# Reading a Nanobody Interface on Methionine Aminopeptidase A

Two aspartates give this site its character: acidic side chains lining the active-site pocket of bacterial methionine aminopeptidase A, the enzyme that trims the first methionine from new proteins. A binder that enters the pocket has to answer their negative charge. The binder here is a nanobody, and the structures and outcomes below are all computed by a predictive model; none has been tested at the bench.

Target, methionine aminopeptidase A: MGDTITLLSRREIEKMRQAGQLAAALLDHLAPMVQPGITTLELNDEAEKWTKAHGAISAPLGYNGFPKSICTSINEVICHGIPHRKRVLQAGDIINVDVTPIVDGYHGDCSRTFFVGTPSPVAEKLVKVTEECLRLGIEAVKPGGKIGDIGAAIQSHAEAQGFSVVRDFVGHGISKIFHTAPQIPHYGKAGKGKRLRPGMVFTIEPMINEGTWEAVLLDDGWTAITKDGKLSAQFEHTIAVTEDGVEILTLGE

Starting nanobody: QVQLVESGGGLVQAGGSLRLSCAASGFIFDNYEMRWYRQAPGKEREWVAAIDGDDGDTYYADSVKGRFTISRDNAKNTVYLQMNSLKPEDTAVYYCNVKVIVFKGMLKDYWGQGTQVTVSA

Here is the predicted structure of the unmutated complex.
């Protein structure tokens, strides 16, 4: 067993960028469908159709038995919600749509939380703060910095706004392998963890809860919900550590 | 498939020593924090020691500090627990543990079958 964190070459990062741009484009394509009355299965089926039409493969489908092409996580669902014909979007919902197309063997892992119609004030604040948490986490990425700098920035902002950071799920290394080293907690202490080096590629995907950080895994073995039934929001990018800082591979055009 | 297999348990007199081993497979061993837990009859499983995957920092429960040493051999995908100055209250089934990412950030605990340590007075 040798060195465990892969440093991608410039050519490999270009391949990651292509996959990441497709992931962003897929989310842009799905965004206008996120309306009251649509089912999460309809979102899934459109995502799968679009992905195939663009010469790509949906990484979640069949991965460790996951049964669908995307994750759709509504309101108190923290993550890994399974698209289903009976899950109908309602006005006031928030929904995270999490996509991972594989392009030429490389993964682009990205998610956004959308409003279904007009959100409640607390839902609006939670989603805004969660997106800010992702931005601040990404801004903490510097060559020579530490992995803990990322989680510290996220946790500090979320808690200052009265929210909490989910502990049971982490960002992860990604390239031709969907899930690999390093683990990227969205909480922690600055200056802790492995040093960030140019060529590292990983996700940052904070899940921020309205109430308690605690999660409960449902009997389907995938769906995680908040323990208190309150809202959760998530945003995710795949990023590369560069010589000068950070590049967001899933930013899009 | 993640597998953890403990060995090295047995019967020992108080004041004695044992060395437990945990052979790991099915994940990139070098990157993961490895942990030992123990469970005495009728009690909840309790944490004993941990060793980081990156810099090899070690951590211990207060009840075992100075007596137990956790170590790892990355070439053999094996974590060890050296137990010295054993006391009857160390009697328990000892479990090796790792948390591995299984899907989109989800961490899953994997446990070995355990190895019995019995310390006689």
């Amino acid at each position: 067993m040798g060195d465990t964190i892969t440093l991608l070459s410039r050519r490999e990062i270009e391949k990651m960028r292509q996959a990441g741009q497709l992931a962003a484009a897929l989310l842009d394509h799905l965004a206008p469908m996120v309306q009251p009355g649509i089912t999460t299965l309809e979102l899934n089926d459109e995502a799968e159709k679009w992905t195939k039409a663009h010469g790509a493969i949906s990484a979640p489908l069949g991965y460790n038995g996951f049964p669908k092409s995307i994750c759709t996580s509504i309101n108190e669902v923290i993550c890994h919600g399974i698209p289903h014909r009976k899950r109908v979007l309602q006005a006031g919902d928030i929904i995270n749509v999490d996509v991972t197309p594989i392009v030429d063997g490389y993964h682009g892992d990205c998610s956004r939380t959308f409003f279904v119609g007009t959100p409640s004030p607390v839902a609006e604040k939670l989603v805004k703060v969660t997106e800010e948490c992702l931005r601040l986490g990404i801004e903490a990425v510097k060559p020579g910095g530490k992995i803990g700098d990322i989680g510290a920035a996220i946790q500090s902002h979320a808690e200052a706004q009265g929210f909490s950071v989910v502990r049971d799920f982490v960002g992860h290394g990604i390239s031709k392998i969907f899930h690999t080293a390093p683990q990227i907690p969205h909480y922690g202490k600055a200056g802790k963890g492995k040093r960030l080096r140019p060529g590292m590629v990983f996700t940052i995907e904070p899940m921020i809860n309205e109430g308690t950080w605690e999660a409960v895994l449902l009997d389907d073995g995938w769906t995680a919900i908040t323990k208190d039934g309150k809202l959760s929001a998530q945003f995710e990018h795949t990023i590369a550590v560069t010589e000068d800082g950070v590049e967001i591979l899933t930013l899009g055009e | 498939q993640v597998q953890l297999v403990e060995s090295g348990g047995g019967l020992v007199q108080a004041g004695g020593s044992l060395r437990l081993s945990c052979a790991a497979s099915g994940f990139i061993f070098d990157n993961y924090e490895m942990r030992w837990y123990r469970q005495a009859p009728g009690k909840e499983r309790e944490w004993v020691a941990a060793i980081d995957g990156d810099d090899g920092d070690t951590y211990y429960a207060d009840s075992v500090k100075g007596r137990f040493t956790i170590s790892r051999d990355n070439a053999k995908n094996t974590v060890y627990l050296q137990m010295n100055s054993l006391k009857p209250e160390d009697t328990a089934v000892y479990y090796c543990n790792v948390k591995v990412i299984v899907f989109k950030g989800m961490l899953k605990d994997y446990w070995g079958q355990g190895t019995q340590v019995t310390v006689s007075a």

Residues are numbered sequentially along each chain as shown, which for the nanobody may differ from standard antibody schemes.

The aspartates are target D98 and D109. In the starting model, binder K104, in CDR3, forms salt bridges with both. Beside it, binder F103 fills a greasy pocket made by target P60, Y63, F66, C71, H80 and W222. CDR1 and CDR2 lie further out, near the target's N-terminal residue T4 and its lysine K194. Each trial applies its swaps to the incumbent, the best design so far.

## Trial 1: F27V/F103W

F27V shortens a CDR1 side chain that has no steady contact with the target. F103W replaces the CDR3 phenylalanine in the greasy pocket with a larger aromatic.

There is reason to expect that F27V/F103W makes binding to the target weaker, so the starting design remains the incumbent. The model does not place the variant reliably, so its new contacts cannot be read. Tryptophan's extra bulk may suit the pocket poorly, but the two swaps are not separated.

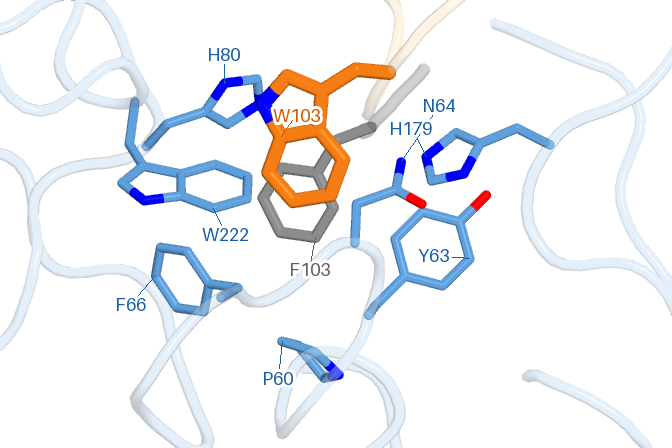
Binder F103W, with the old side chain in gray, the new one in orange and target residues including Y63, F66, H80 and W222 in blue. The close-ups each come from a single predicted structure, whose polar contacts are dashed; the text counts only contacts that most of the models share.

## Trial 2: D54F/F103Y/L107S

In CDR2, D54 lies against target K194, and D54F trades its charge for an aromatic ring. F103Y adds a hydroxyl to the ring in the pocket. L107S replaces a greasy CDR3 side chain that rests on target D168 and V170 with a small polar one.

Once D54F/F103Y/L107S is made, the interaction with the target is predicted to be severely undermined, and the incumbent stands. No trustworthy placement emerges for the new side chains. All three swaps change polarity where the old residue had a fitting neighbor, a likely but unresolved cause.

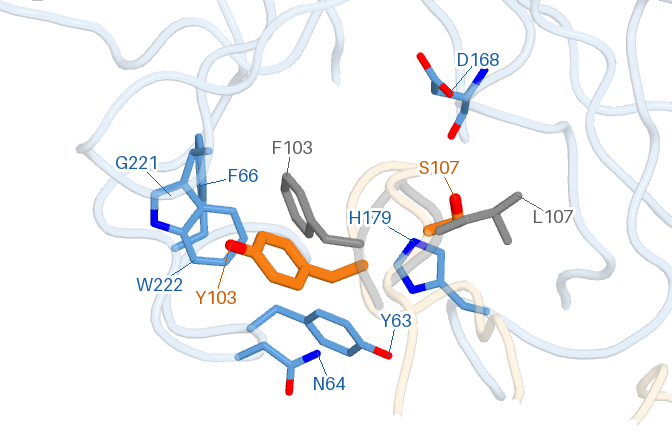
Binder F103Y and L107S, laid onto the earlier design's pose, near target Y63, F66, D168 and W222.

## Trial 3: D54I/K104R

D54I removes the negative charge beside target K194. K104R keeps a positive charge at the tip of CDR3, where the lysine bridges D98 and D109, hydrogen-bonds to T100, and packs against C71, H80, D98 and F178.

Swapping in D54I/K104R will, by prediction, leave the nanobody a weaker binder of the target; the incumbent is unchanged. The variant's contacts are not modelled with confidence. Arginine matches lysine in charge but is bulkier, so size may matter here, though the loss of D54 could equally be responsible.

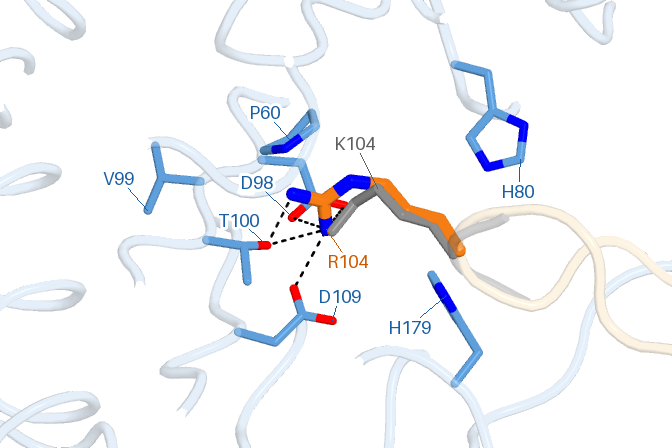
Binder K104R beside target D98, T100, D109, H80 and H179.

## Trial 4: D30S/G53S

D30, in CDR1, packs against target T4; D30S makes it smaller and neutral. G53, in CDR2, only grazes target K194; G53S gives that position a hydroxyl.

There is reason to expect that D30S/G53S makes binding to the target stronger, and this design becomes the incumbent. S30 now has only slight contact with T4, while S53 hydrogen-bonds to K194. The new polar partner for the lysine is a plausible source of the gain, although the swaps were made together.

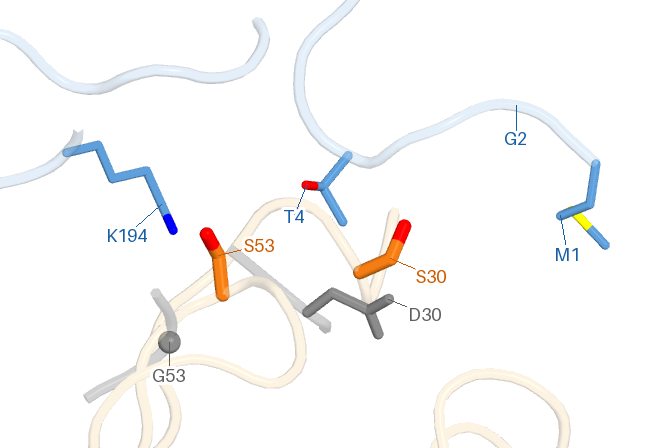
Binder D30S and G53S near target G2, T4 and K194.

## Trial 5: N31G/F103Y

N31, in CDR1, hydrogen-bonds to target T180 and packs on A181; N31G removes its side chain. F103Y returns, this time without changes at 54 or 107.

Once N31G/F103Y is made, the interaction with the target is expected to be badly undermined, leaving the incumbent in place. The new contacts are not reliably modelled. Glycine cannot supply the lost side-chain hydrogen bond, and tyrosine brings a polar group into a largely greasy pocket; either could contribute.

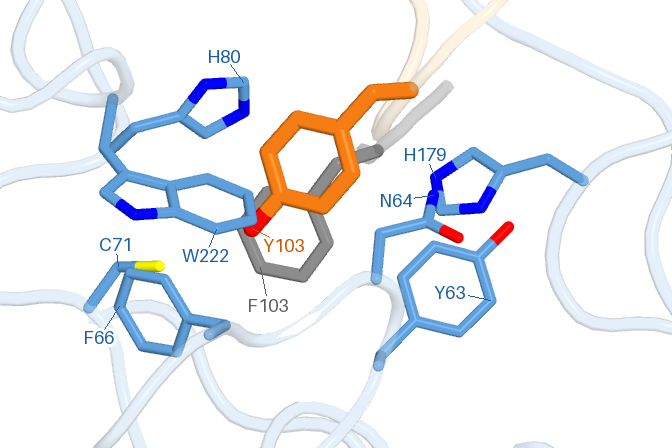
Binder F103Y among target Y63, F66, C71, H80 and W222.

## Trial 6: F103M/L107I

F103M puts a flexible, non-aromatic side chain into the pocket lined by Y63, F66 and W222. L107I exchanges one greasy side chain for another of equal size but different shape; in the incumbent, L107 packs on target V170.

Swapping in F103M/L107I will, the model predicts, leave the nanobody a far weaker binder of the target. The incumbent holds. There is no dependable view of the new contacts. Since both swaps stay greasy, lost aromaticity at 103 is a reasonable suspect, but not an isolated one.

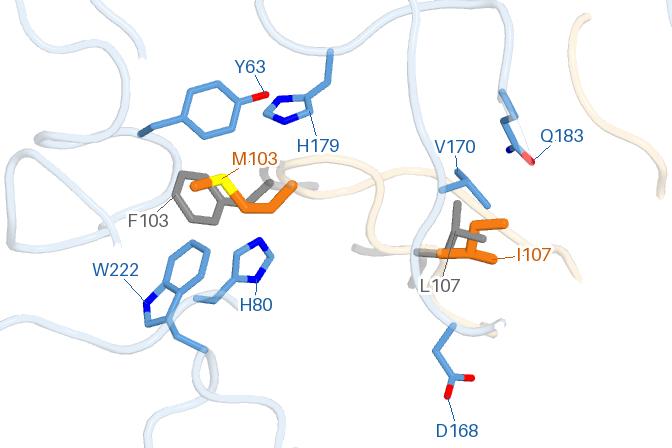
Binder F103M and L107I near target Y63, H80, V170 and W222.

## Trial 7: D52A/D54Y/F103N

Two CDR2 acids change here. D52 forms a salt bridge with target K194, which D52A cannot make; D54 packs on T4 and K194, and D54Y makes it aromatic and neutral. F103N places a polar amide in the greasy pocket.

There is reason to expect that D52A/D54Y/F103N makes binding to the target much weaker, and the incumbent is kept. The modelled placement is too uncertain to interpret. The trial removes negative charge near a lysine and greasy surface from the pocket, and cannot say which costs more.

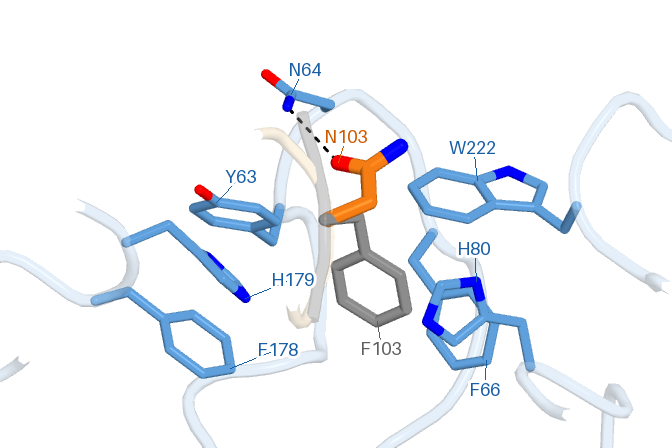
Binder F103N beside target Y63, F66, H80, F178 and W222.

## Trial 8: S30T/V102H

S30T adds a methyl group to the CDR1 residue that lightly touches target T4. V102H swaps a small greasy CDR3 side chain for an imidazole; the backbone of V102 hydrogen-bonds to target N64.

Once S30T/V102H is made, the interaction with the target is predicted to be undermined, and the incumbent survives. Yet the contacts look richer. T30 gains a backbone hydrogen bond to K194, and H102 keeps its backbone bond while packing on N64. Elsewhere Y32 packs on Q183, D54 packs on G193, and D57 forms a salt bridge with K192. These contacts do not explain the decline.

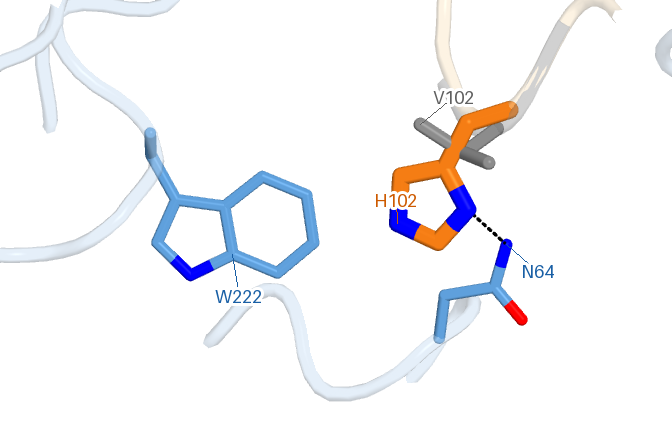
Binder V102H facing target N64 and W222.

## Trial 9: D54K/G105H

D54K reverses the charge of a CDR2 residue that packs on target T4 and K194. G105H gives a side chain to the CDR3 glycine, which pairs backbone to backbone with target V170.

Swapping in D54K/G105H will, by prediction, leave the nanobody a much weaker binder of the target, so the incumbent does not change. The variant's pose is not settled enough to show contacts. Lysine near lysine should repel, and histidine adds bulk where there was none; the two effects cannot be told apart.

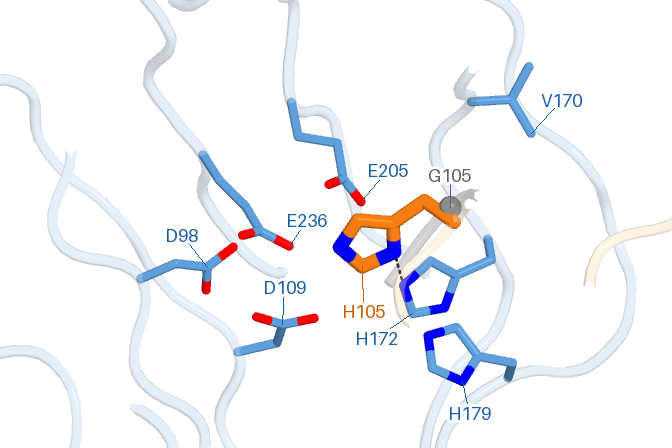
Binder G105H near target V170, H172, H179, D98 and D109.

## Trial 10: F103L/L107M

F103L keeps the pocket residue greasy but removes its ring. L107M puts a longer, more flexible side chain over target V170.

There is reason to expect that F103L/L107M makes binding to the target far weaker; the incumbent remains. Again the model offers no firm contacts for the new residues. Leucine is greasy but smaller than phenylalanine and not aromatic, so it probably fills the pocket less well, with the share due to L107M unknown.

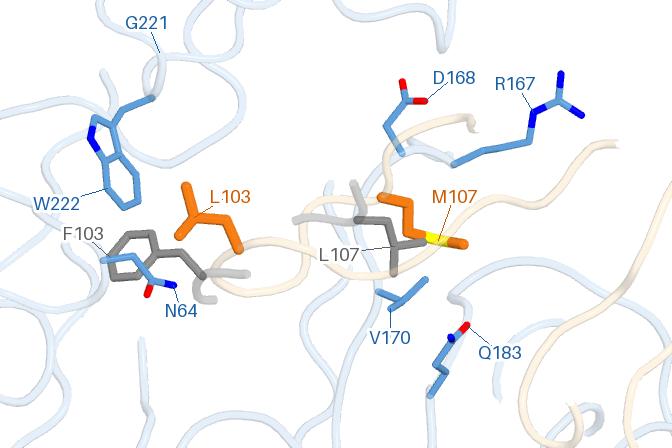
Binder F103L and L107M near target N64, V170, Q183 and W222.

## Trial 11: N31Q/I101T

N31Q lengthens the CDR1 amide that bonds to target T180 and packs on A181. I101T replaces a greasy CDR3 side chain, packed on target V170, H172, H179 and Q183, with a smaller one bearing a hydroxyl.

Once N31Q/I101T is made, the interaction with the target is predicted to be preserved as in the incumbent, which is retained. Q31 keeps its earlier contacts and adds hydrogen bonds to the backbone of T4 and A181. T101 still packs on H172 and H179, loses V170, and hydrogen-bonds to Q183. The polar gains may offset the lost greasy contact.

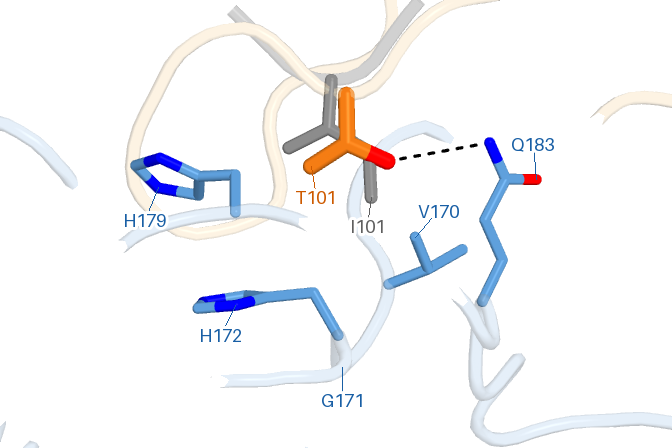
Binder I101T beside target V170, H172, H179 and Q183.

## Trial 12: D54I/I101F

D54I again replaces the acid near target T4 and K194 with a greasy side chain. I101F puts a large ring where isoleucine packs on V170, H172, H179 and Q183.

Swapping in D54I/I101F will, according to the model, leave the nanobody a weaker binder of the target, and the incumbent stays. The new contacts are not confidently resolved. Lost charge near K194 and added bulk at 101 are both possible reasons.

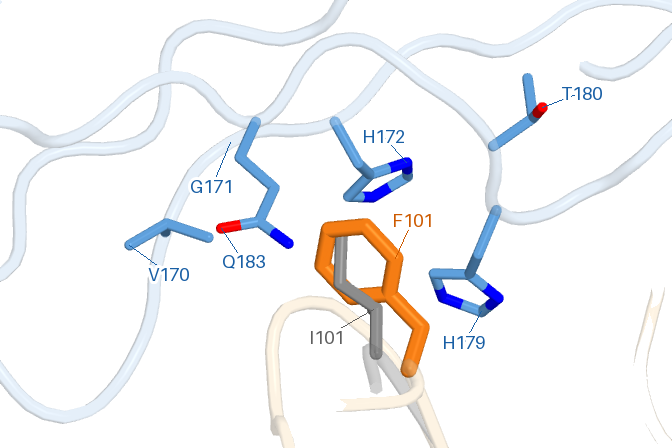
Binder I101F near target V170, H172, H179 and Q183.

## Trial 13: N31D/S53L

N31D turns the CDR1 amide, bonded to target T180 and packed on A181, into an acid. S53L exchanges the CDR2 serine that hydrogen-bonds to target K194 for a greasy side chain.

There is reason to expect that N31D/S53L makes binding to the target far stronger, and it becomes the incumbent. D31 keeps the bond to T180, packs on both T180 and A181, and hydrogen-bonds to the backbone of A181. L53 packs on K194, and I28 now packs on I177, while K99 loses a backbone bond to Q183. The fuller set of contacts at 31 may help, but L53 shares the trial.

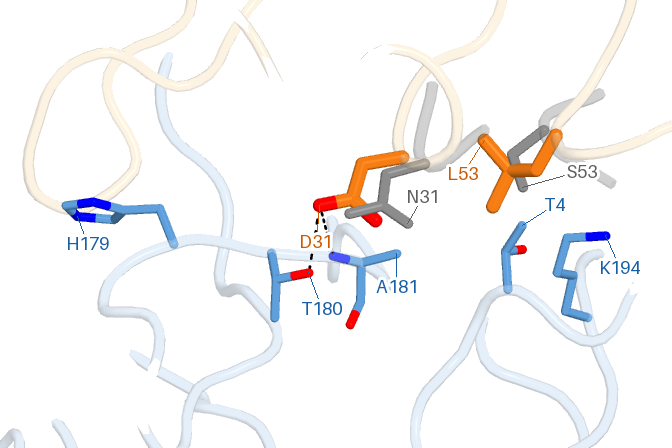
Binder N31D and S53L near target T180, A181 and K194.

## Trial 14: D52E/D54H

D52E keeps the negative charge of the residue that forms a salt bridge with target K194, but on a longer side chain. D54H replaces an acid that hydrogen-bonds to target T4 with an imidazole.

Once D52E/D54H is made, the interaction with the target is expected to be greatly undermined, so the incumbent is retained. E52 has no lasting target contact, and H54 packs on K194. I28 loses I177, and D31 no longer packs on T180. The missing salt bridge is a likely part of the loss.

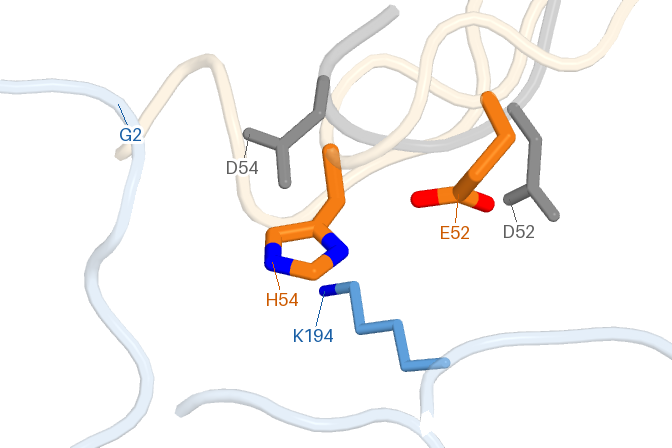
Binder D52E and D54H near target G2 and K194, with the old binder laid onto the new pose.

## Trial 15: L53D/D54H/K108R

L53D replaces the leucine packed on target K194 with an acid. D54H is tried again, now with D52 intact. K108R, in CDR3, changes one positive residue without steady target contact for another.

Swapping in L53D/D54H/K108R will, by prediction, leave the nanobody a stronger binder of the target, and the incumbent's place passes to it. D53 forms a salt bridge with K194 as well as a backbone hydrogen bond. H54 packs on D3, T4 and I5 and bonds to the backbone of T4. D55 and framework N74 both gain hydrogen bonds to D3, while R108 hardly meets G221. Opposite charges at 53 and K194 offer one sensible reason.

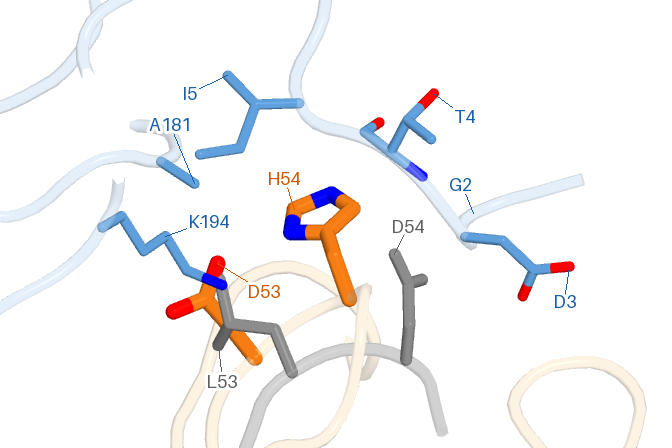
Binder L53D and D54H near target D3, T4, I5 and K194.

## Trial 16: Y32R/V102I

Y32R replaces a CDR1 aromatic that lightly touches target Q183 with a long, charged side chain. V102I enlarges the CDR3 residue whose backbone bonds to target N64.

There is reason to expect that Y32R/V102I makes binding to the target far weaker, and the incumbent is unaltered. R32 packs on and hydrogen-bonds to Q183, I102 keeps the backbone bond, and I101 now packs on H172. Against that, I28 loses I177 and H54 loses its bond to T4. These modest changes do not account for so large a drop.

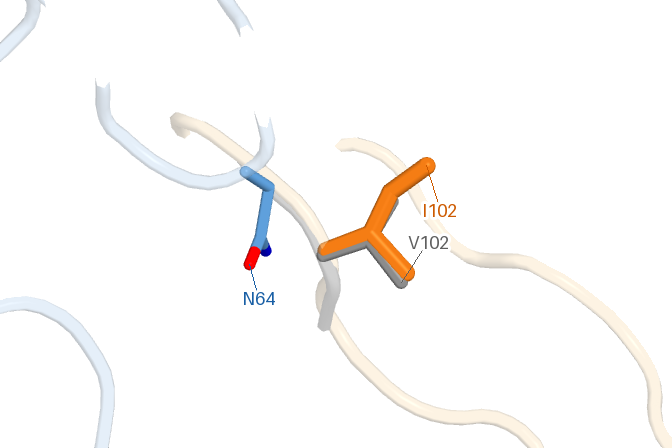
Binder V102I beside target N64.

## Trial 17: D53S/H54D

D53S removes the acid that forms a salt bridge with target K194. H54D restores an acid in place of the histidine that packs on D3, T4 and I5.

Once D53S/H54D is made, the interaction with the target is predicted to be heavily undermined, and the incumbent stands. S53 hydrogen-bonds to K194, and D54 now forms a salt bridge with it. S30 packs on T4, and D31 bonds to the backbone of A181. However, D55 and N74 lose their bonds to D3. Because K194 still has an acidic partner at 54, the lost contacts around D3 are the likelier cause.

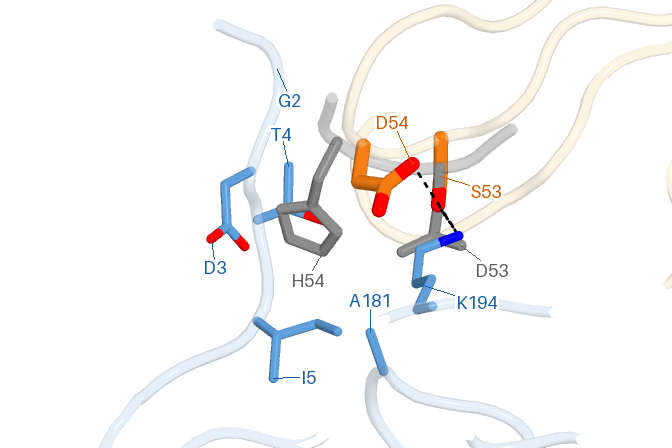
Binder D53S and H54D near target D3, T4, I5 and K194.

## The best design

The overall best is the design from trial 15, modelled as a far stronger binder than the start. It carries D30S, N31D, G53D, D54H and K108R.

Best nanobody: QVQLVESGGGLVQAGGSLRLSCAASGFIFSDYEMRWYRQAPGKEREWVAAIDDHDGDTYYADSVKGRFTISRDNAKNTVYLQMNSLKPEDTAVYYCNVKVIVFKGMLRDYWGQGTQVTVSA

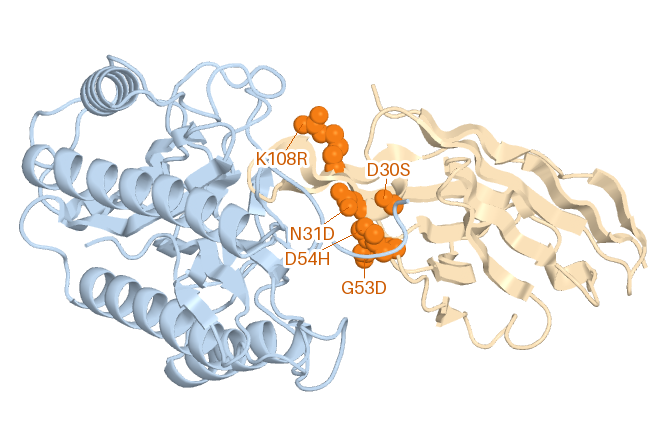
The whole complex, with the target in pale blue, the binder in pale orange and the side chains that differ from the start as orange spheres.

## What this target wants from a binder

The predictions favor a CDR3 that enters the pocket with an aromatic, greasy residue at 103 and a positive one at 104. Five different replacements for F103 all accompany a decline, though never alone. K104 answers D98 and D109, and its one replacement, arginine, also came with a second swap. G105 is best left small on present evidence, while L107 remains unresolved because it changed only alongside F103. Position 101 appears to accept threonine; phenylalanine there came with a loss.

Around K194, the predictions favor acids at 52 and 53. Both trials that changed D52 went badly, again in company. At 54, histidine reaches D3, T4 and I5 in the best design, but it also appears in a failed pairing with D52E, so its value seems to depend on its neighbors. In CDR1, an acid at 31 suits T180 and A181, and glutamine looks tolerable.

What to avoid, as far as these predictions go, is polar or non-aromatic substitution at 103, loss of the acids facing K194, and trust in contact lists alone: trials 8 and 16 gained contacts and were still predicted to bind less well.